Antibody recognition of ribosomal protein uL13

A surface rich in lysine and arginine, interrupted by glutamates and nonpolar side chains, poses a mixed chemical problem. A binder must cover the nonpolar groups while compensating any charged group that it takes out of water. Here the surface belongs to large ribosomal subunit protein uL13 from the TACK group of archaea, and the binder is an antibody Fv. All structures and effects described are predictions, and none rests on a binding measurement.

Target sequence: MTVIDAENSIAGRLASIVAKRLLEGERIIIVNAEKAVISGNRKSVINEFKSMLEIKTLRNPKRGPKRSRRPDKILKDIVWGMLPKHNYRGRSAFKRLKVYIGFPDEFKKFKVEKIAEADISRLKGKYVYLGDVAKEIGWRGL

Starting Fv: VH: QVQLVQSGAEVKKPGASVKVSCKAFGYTFIVYNIHWVRQAPGQGLEWVGWIDPNDGDTNYAQKFQGRVTMTRDTSISTAYMELSRLRSDDTAVYYCARFSLIYEKLDIWGQGTMVTVSS VL: DIQMTQSPSSVSASVGDRVTIACRASESIKTGLNWYQQRPGKAPQLLIYAASVLASGVPSRFSGSGSGTDFTLTINSLQPEDFATYYCQQYDDEPLTFGGGTKLEIK

This is the structural model for those sequences.
Amino acid sequence: MTVIDAENSIAGRLASIVAKRLLEGERIIIVNAEKAVISGNRKSVINEFKSMLEIKTLRNPKRGPKRSRRPDKILKDIVWGMLPKHNYRGRSAFKRLKVYIGFPDEFKKFKVEKIAEADISRLKGKYVYLGDVAKEIGWRGL
Amino acid sequence: QVQLVQSGAEVKKPGASVKVSCKAFGYTFIVYNIHWVRQAPGQGLEWVGWIDPNDGDTNYAQKFQGRVTMTRDTSISTAYMELSRLRSDDTAVYYCARFSLIYEKLDIWGQGTMVTVSS
Amino acid sequence: DIQMTQSPSSVSASVGDRVTIACRASESIKTGLNWYQQRPGKAPQLLIYAASVLASGVPSRFSGSGSGTDFTLTINSLQPEDFATYYCQQYDDEPLTFGGGTKLEIK
Repeated sequence: MTVIDAENSIAGRLASIVAKRLLEGERIIIVNAEKAVISGNRKSVINEFKSMLEIKTLRNPKRGPKRSRRPDKILKDIVWGMLPKHNYRGRSAFKRLKVYIGFPDEFKKFKVEKIAEADISRLKGKYVYLGDVAKEIGWRGL
Repeated sequence: QVQLVQSGAEVKKPGASVKVSCKAFGYTFIVYNIHWVRQAPGQGLEWVGWIDPNDGDTNYAQKFQGRVTMTRDTSISTAYMELSRLRSDDTAVYYCARFSLIYEKLDIWGQGTMVTVSS
Repeated sequence: DIQMTQSPSSVSASVGDRVTIACRASESIKTGLNWYQQRPGKAPQLLIYAASVLASGVPSRFSGSGSGTDFTLTINSLQPEDFATYYCQQYDDEPLTFGGGTKLEIK
């Protein structure tokens, strides 16, 4: 079992590394999902997420925005998008992933890994926290 | 279907300007940045810059700063790239491509517009 | 500016072969690398993003690997339709830059 801290990690880059390690058989817990980032202009990032939500809403009209879009579910969905969906291997890999908002106390006793390849430390441009994106698309916060 | 459709080939003389259009179909135009990339005959790919259609913000490669202007018309879902003071080494195919901020990828490309600069 | 160096510039191979194309960045780009396929007379098409993730509709014989400065594209069991030029492209910093390309010729 591996505990990965998503704080200040570029979500798409983190997700690609997590997807690979899940396919290799690792059990992965991601914490601080709301503190992952998307590089880009805040409004443009939010609009891309809203566009994706509108497509899903049309497929199931009863699934309106009443249910908050949580940062942990958003990050988990990005990882799912990077896994093979049409076979048991990808589905089994996905079952080995758990994603959390914040840092649950039960995991604070484990060694926490940061994924250096996803870190924003060199990023000079604009970015937005996934928690802020989620709030704009219906997440209540907490 | 999602696609980008560009304007037709152009032949220009040195010193002139060219304006290439890129019309978006099948998705909400203002949601994705549009990048411009060119390819001289027999050569590789060269990044020109991008425009954010939502607010019109742009960023240009330094090589083109002062000669390129990128604009858009959101009412017809169309991006434009204008290159001025053309030289013979501006002869290239010019591509527009859509960029996803979430996945950081150029996933949809226009068919290309050949611009020929000759005296 | 981050320079991208591809090798080889061309390769000739037979159907069924395994082909590997290398791409090196002048400084770390982490996993900020895309691969494109360009068939003669056509626009580039996204093949791989985030160094290792296959784009939608791309056959599983294609794979990408690497992080930092050294990246590879691998084609297992080469097919006739894979005759094309392949480009790597970094997106870690602006300006976005491309490798010089690798032309794959089928014997």

Antibody residues carry the prefix VH or VL, and residues without a prefix belong to the target. Numbering runs sequentially along each chain.

In the starting model, VH gathers around the target helix that bears S44 and E48. From CDR-H3, VH S100 and the backbone of VH L101 hydrogen-bond to E48, while VH I102 and VH Y103 meet nonpolar side chains. VH E104 forms a salt bridge with R13, and VL D92 pairs with R13 and R122. This design is the first lead, and each variant is compared with the lead current at the time.

The change VH D55Y, in CDR-H2, is predicted to be strongly deleterious. The aspartate only grazes N41. With tyrosine the Fv is modelled in a different pose, where the ring lies against D72, K73 and K76 and the residue hydrogen-bonds to the backbone of V99. These contacts come with the loss of the original arrangement, so a better-connected residue need not mean a better complex.

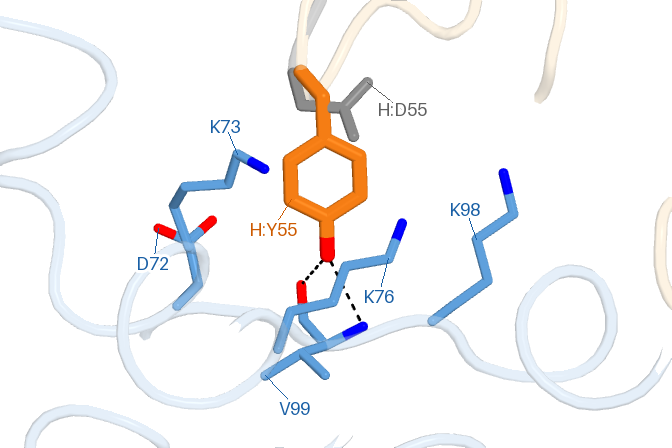
VH D55Y with the old binder laid onto the new pose, showing the old side chain in gray, the new one in orange and target residues D72, K73, K76, K98 and V99 in blue. The close-ups each come from a single predicted structure, whose polar contacts are dashed; the text follows the consensus of the predictions, so the two can differ.

With VH I102K, in CDR-H3, predicted binding is greatly reduced. The isoleucine rests against E48, F49 and I78, whereas the lysine meets F110 in an altered pose. The largely nonpolar patch at F49 and I78 probably cannot repay the cost of stripping water from a charged amine.

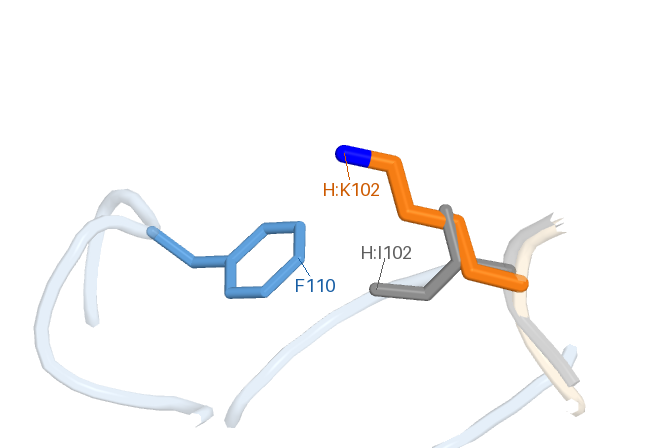
VH I102K near target F110, with the old binder laid onto the new pose.

The neighbouring change, VH L101V, ranks far lower than the current lead. Leucine covers S44 and V45 while its backbone bonds to E48, but the valine variant cannot be placed reliably on the target. Valine is shorter and branches closer to the backbone, which suggests that reach and shape matter here as well as hydrophobicity.

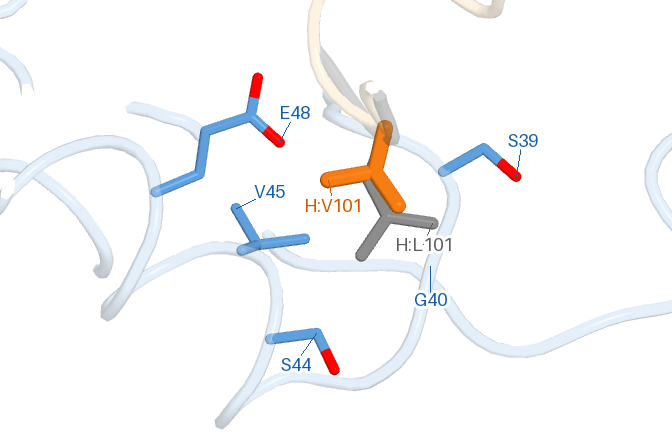
VH L101V with target S39, G40, S44, V45 and E48.

VH I102S comes out far behind in the prediction. No dependable binding arrangement emerges once the isoleucine that touched E48, F49 and I78 is gone. Small, neutral serine and long, charged lysine both fare badly, so the likely common cause is the loss of a branched hydrocarbon that fits this patch.

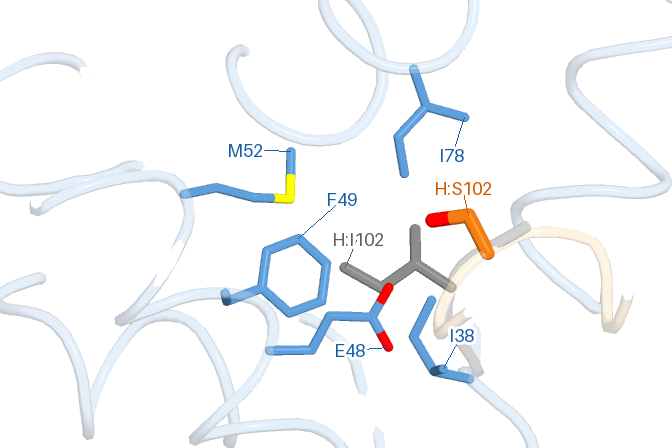
VH I102S laid onto the earlier design's pose, with target I38, E48, F49, M52 and I78.

In CDR-L1, VL E27Q sharply reduces predicted binding. The glutamate has no persistent partner on the target, yet the position of the variant Fv is uncertain. The contacts do not explain this result.

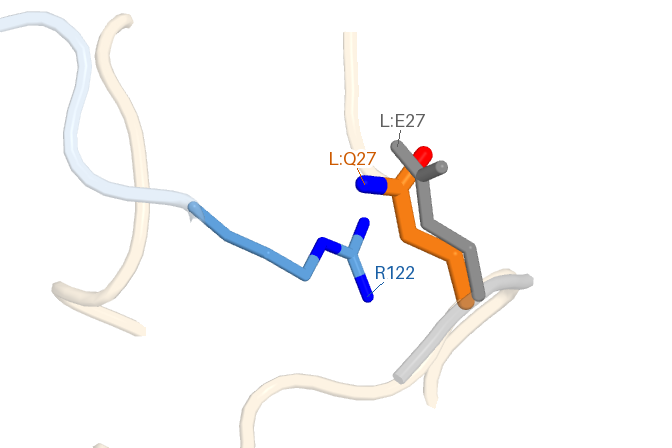
VL E27Q with target R122.

In CDR-H1, VH I30T improves predicted binding. Neither residue holds a lasting contact with the target in this comparison. An effect of the smaller, more polar threonine on loop conformation is possible, but the contacts give no direct explanation. The change is carried forward, and this variant becomes the current lead.

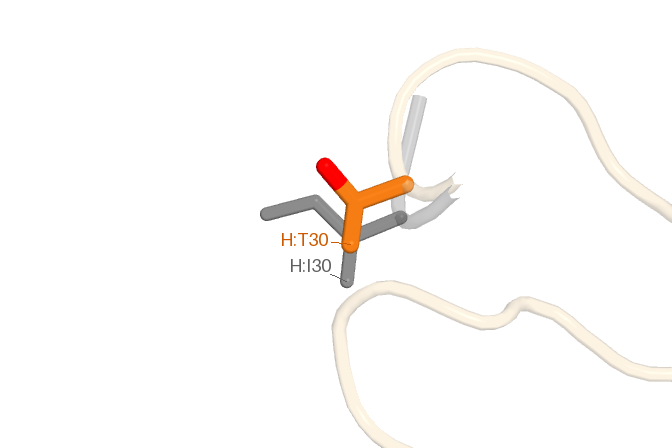
VH I30T, with no target residue close enough to be drawn.

The variant with VL D92H, in CDR-L3, ranks far lower. In the current lead the aspartate forms a salt bridge with R13. Histidine makes a hydrogen bond to that arginine, and VL Y91 comes into contact with it too. A mostly neutral imidazole appears to be a poor substitute for a carboxylate opposite the positive guanidinium group.

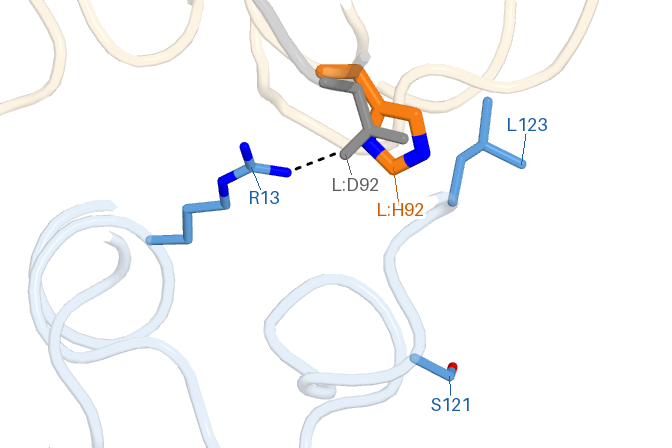
VL D92H with target R13, S121 and L123.

VL G32S, in CDR-L1, is predicted to be beneficial. Glycine makes no consistent contact, whereas serine hydrogen-bonds to R13. Elsewhere, VH D55 gains a hydrogen bond to N41. Arginine can donate hydrogen bonds in several directions, and serine is plausibly small enough to accept one without crowding the acidic partners nearby. The change joins VH I30T in the current lead.

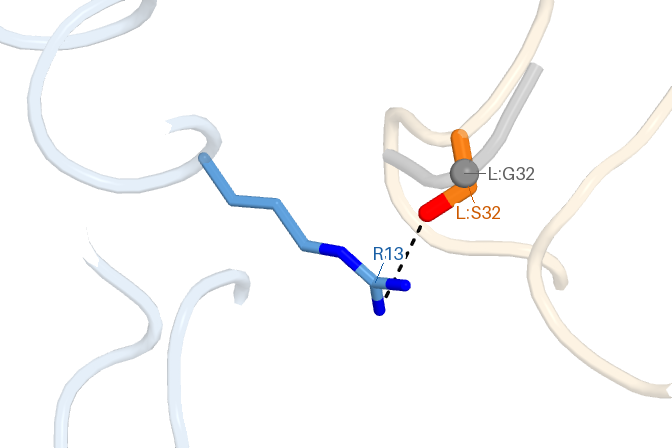
VL G32S with target R13.

Predicted binding is much reduced by VH S100L, in CDR-H3. The serine hydrogen-bonds to E48, which the leucine merely brushes. A hydrocarbon side chain cannot stand in for a hydroxyl beside a carboxylate, and this probably outweighs a new contact between VL D93 and K124.

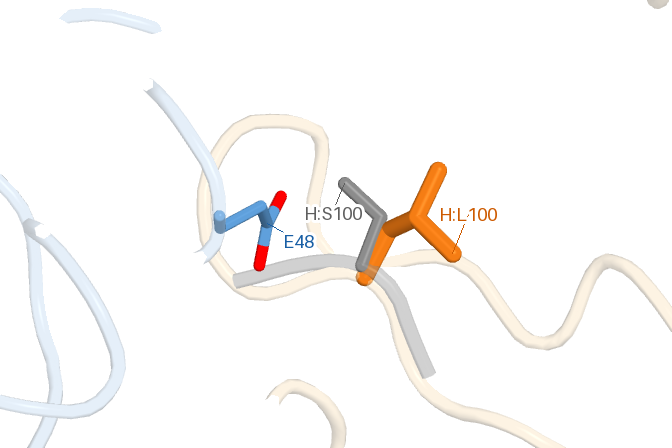
VH S100L with target E48.

VH V31F, in CDR-H1, falls far behind the current lead in the prediction. Valine sits against N47, E48 and S51 on the face of the helix. Phenylalanine retains N47 and S51 but loses E48, suggesting that the large ring cannot settle against the helix as the compact valine does.

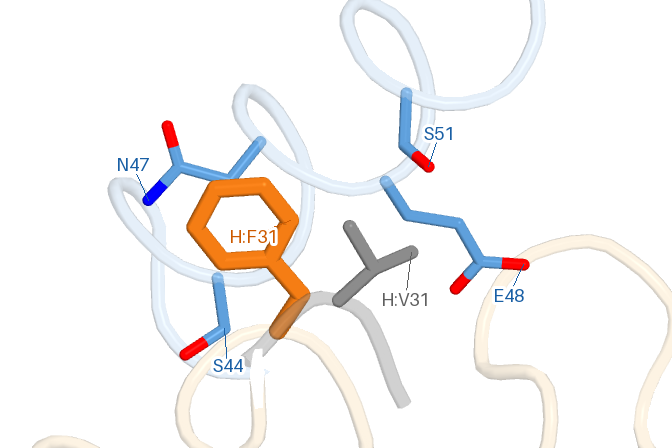
VH V31F with target S44, N47, E48 and S51.

At the next position, VH Y32F leaves predicted binding essentially unchanged. Either ring leans against E48, so the tyrosine hydroxyl seems to contribute little. The current lead keeps its tyrosine.

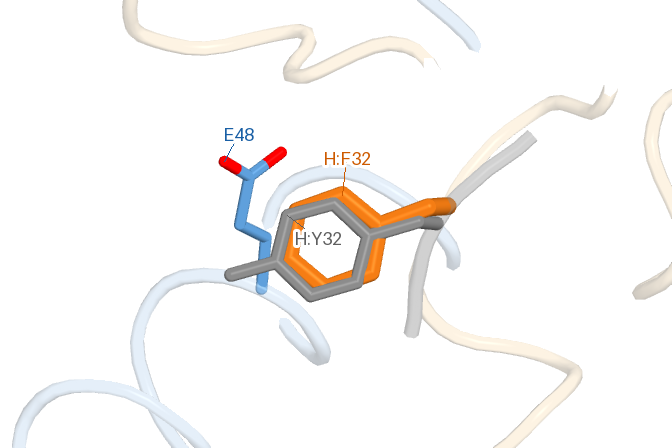
VH Y32F with target E48.

The opposite exchange in CDR-H3, VH F99Y, is predicted to be neutral. Neither aromatic residue engages the target persistently, and the added hydroxyl finds no partner there. VL D93 picks up a contact with K124 without evident benefit, and the change is not retained.

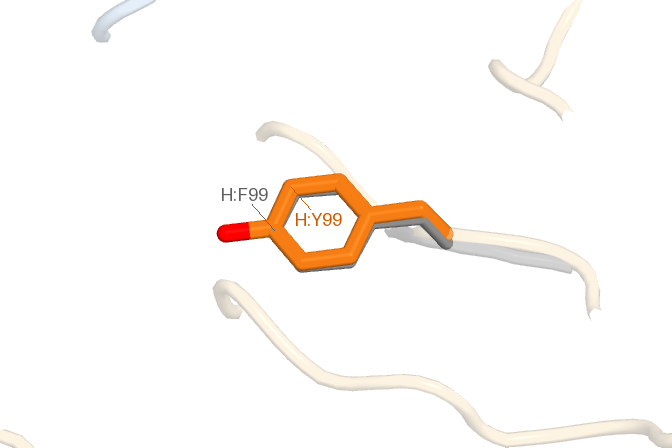
VH F99Y, with no target residue near enough to be shown.

VL E27Y ranks about level with the current lead and is not adopted. Tyrosine, like glutamate, forms no stable contact. Because this change also removes the negative charge, a simple need for an acid cannot account for the earlier glutamine result. The two variants were made on different leads, which further limits comparison.

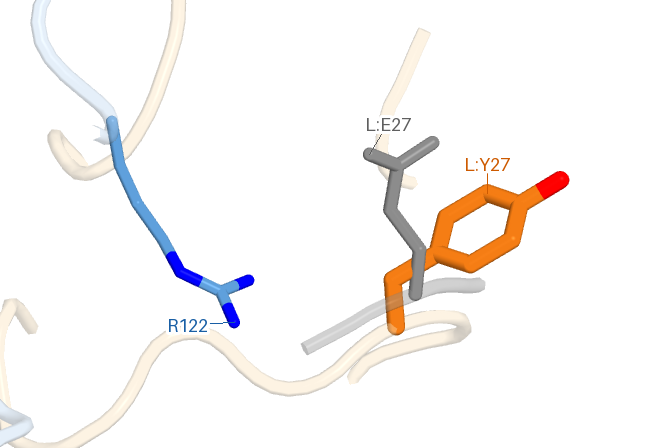
VL E27Y with target R122.

In the same loop, VL K30A comes out ahead in the prediction. The lysine touches E117 but also brings its positive charge close to R122. Alanine preserves the E117 contact, and relief of charge repulsion is a likely reason for the gain. The surroundings adjust as well: VL T31 gains a hydrogen bond to S16, the backbones of VL Y91 and VL D92 bond to R13, and VL Y49 loses contact with M82. The change is taken into the current lead.

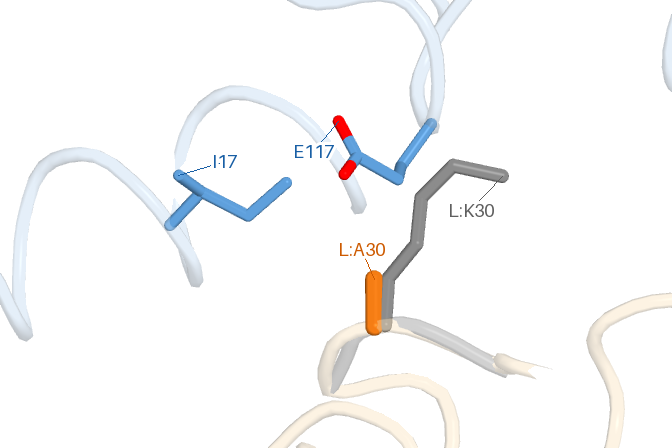
VL K30A with target I17 and E117, the old binder laid onto the new pose.

With VH S100K, predicted binding is reduced. Although lysine could in principle pair with E48, it hardly touches that residue, and the serine's hydrogen bond is lost. A new contact between VH Y103 and I78 does not make up the difference. Taken with the leucine variant, this implies that the position suits a short hydrogen-bond donor, and that a complementary charge is of little use without suitable geometry.

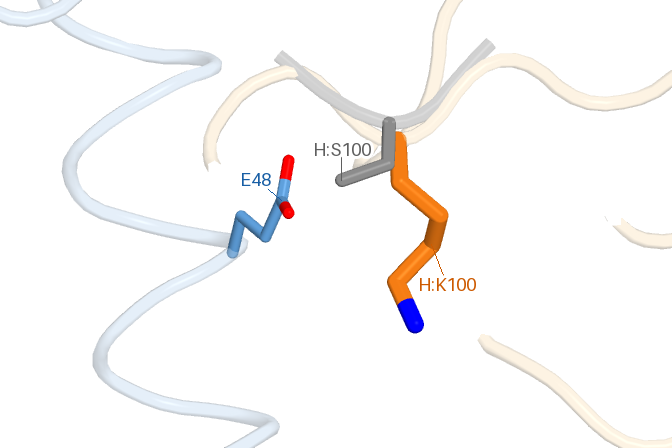
VH S100K with target E48.

The best design of the series combines VH I30T, VL G32S and VL K30A. It ranks far higher than the starting Fv in predicted binding, and its interface is modelled with confidence.

Final Fv: VH: QVQLVQSGAEVKKPGASVKVSCKAFGYTFTVYNIHWVRQAPGQGLEWVGWIDPNDGDTNYAQKFQGRVTMTRDTSISTAYMELSRLRSDDTAVYYCARFSLIYEKLDIWGQGTMVTVSS VL: DIQMTQSPSSVSASVGDRVTIACRASESIATSLNWYQQRPGKAPQLLIYAASVLASGVPSRFSGSGSGTDFTLTINSLQPEDFATYYCQQYDDEPLTFGGGTKLEIK

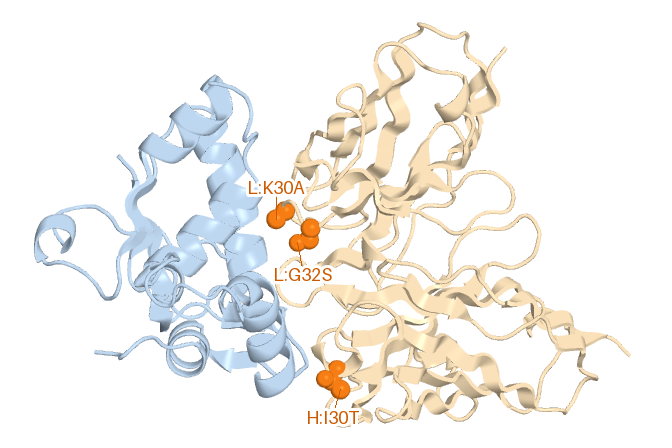
The whole final complex, with the target in pale blue, the binder in pale orange and the side chains that differ from the start as orange spheres.

Around E48, the predictions favor a close fit of size and polarity: a small hydroxyl at VH 100, leucine at VH 101 over S44 and V45, and isoleucine at VH 102 against F49 and I78. Beside them, VH 31 is best served by compact valine, and VH 32 accepts tyrosine or phenylalanine. Threonine is preferred to isoleucine at VH 30, whose backbone bonds to S44 in the final model.

Toward the basic residues, the predictions favor acids and small side chains. R13 is met by VH E104 and VL D92, with serine preferred to glycine at nearby VL 32, and a small uncharged residue suits VL 30. In the final model VL D92 also pairs with R122, VL D93 with K124, and VH D55 and VH D57 with K126, although the worth of these individual pairs is not isolated. The changes to avoid are those that put positive charge near R122, remove the carboxylate at VL 92, add bulk at VH 31, VH 55 or VH 100, shorten VH 101, or make VH 102 polar.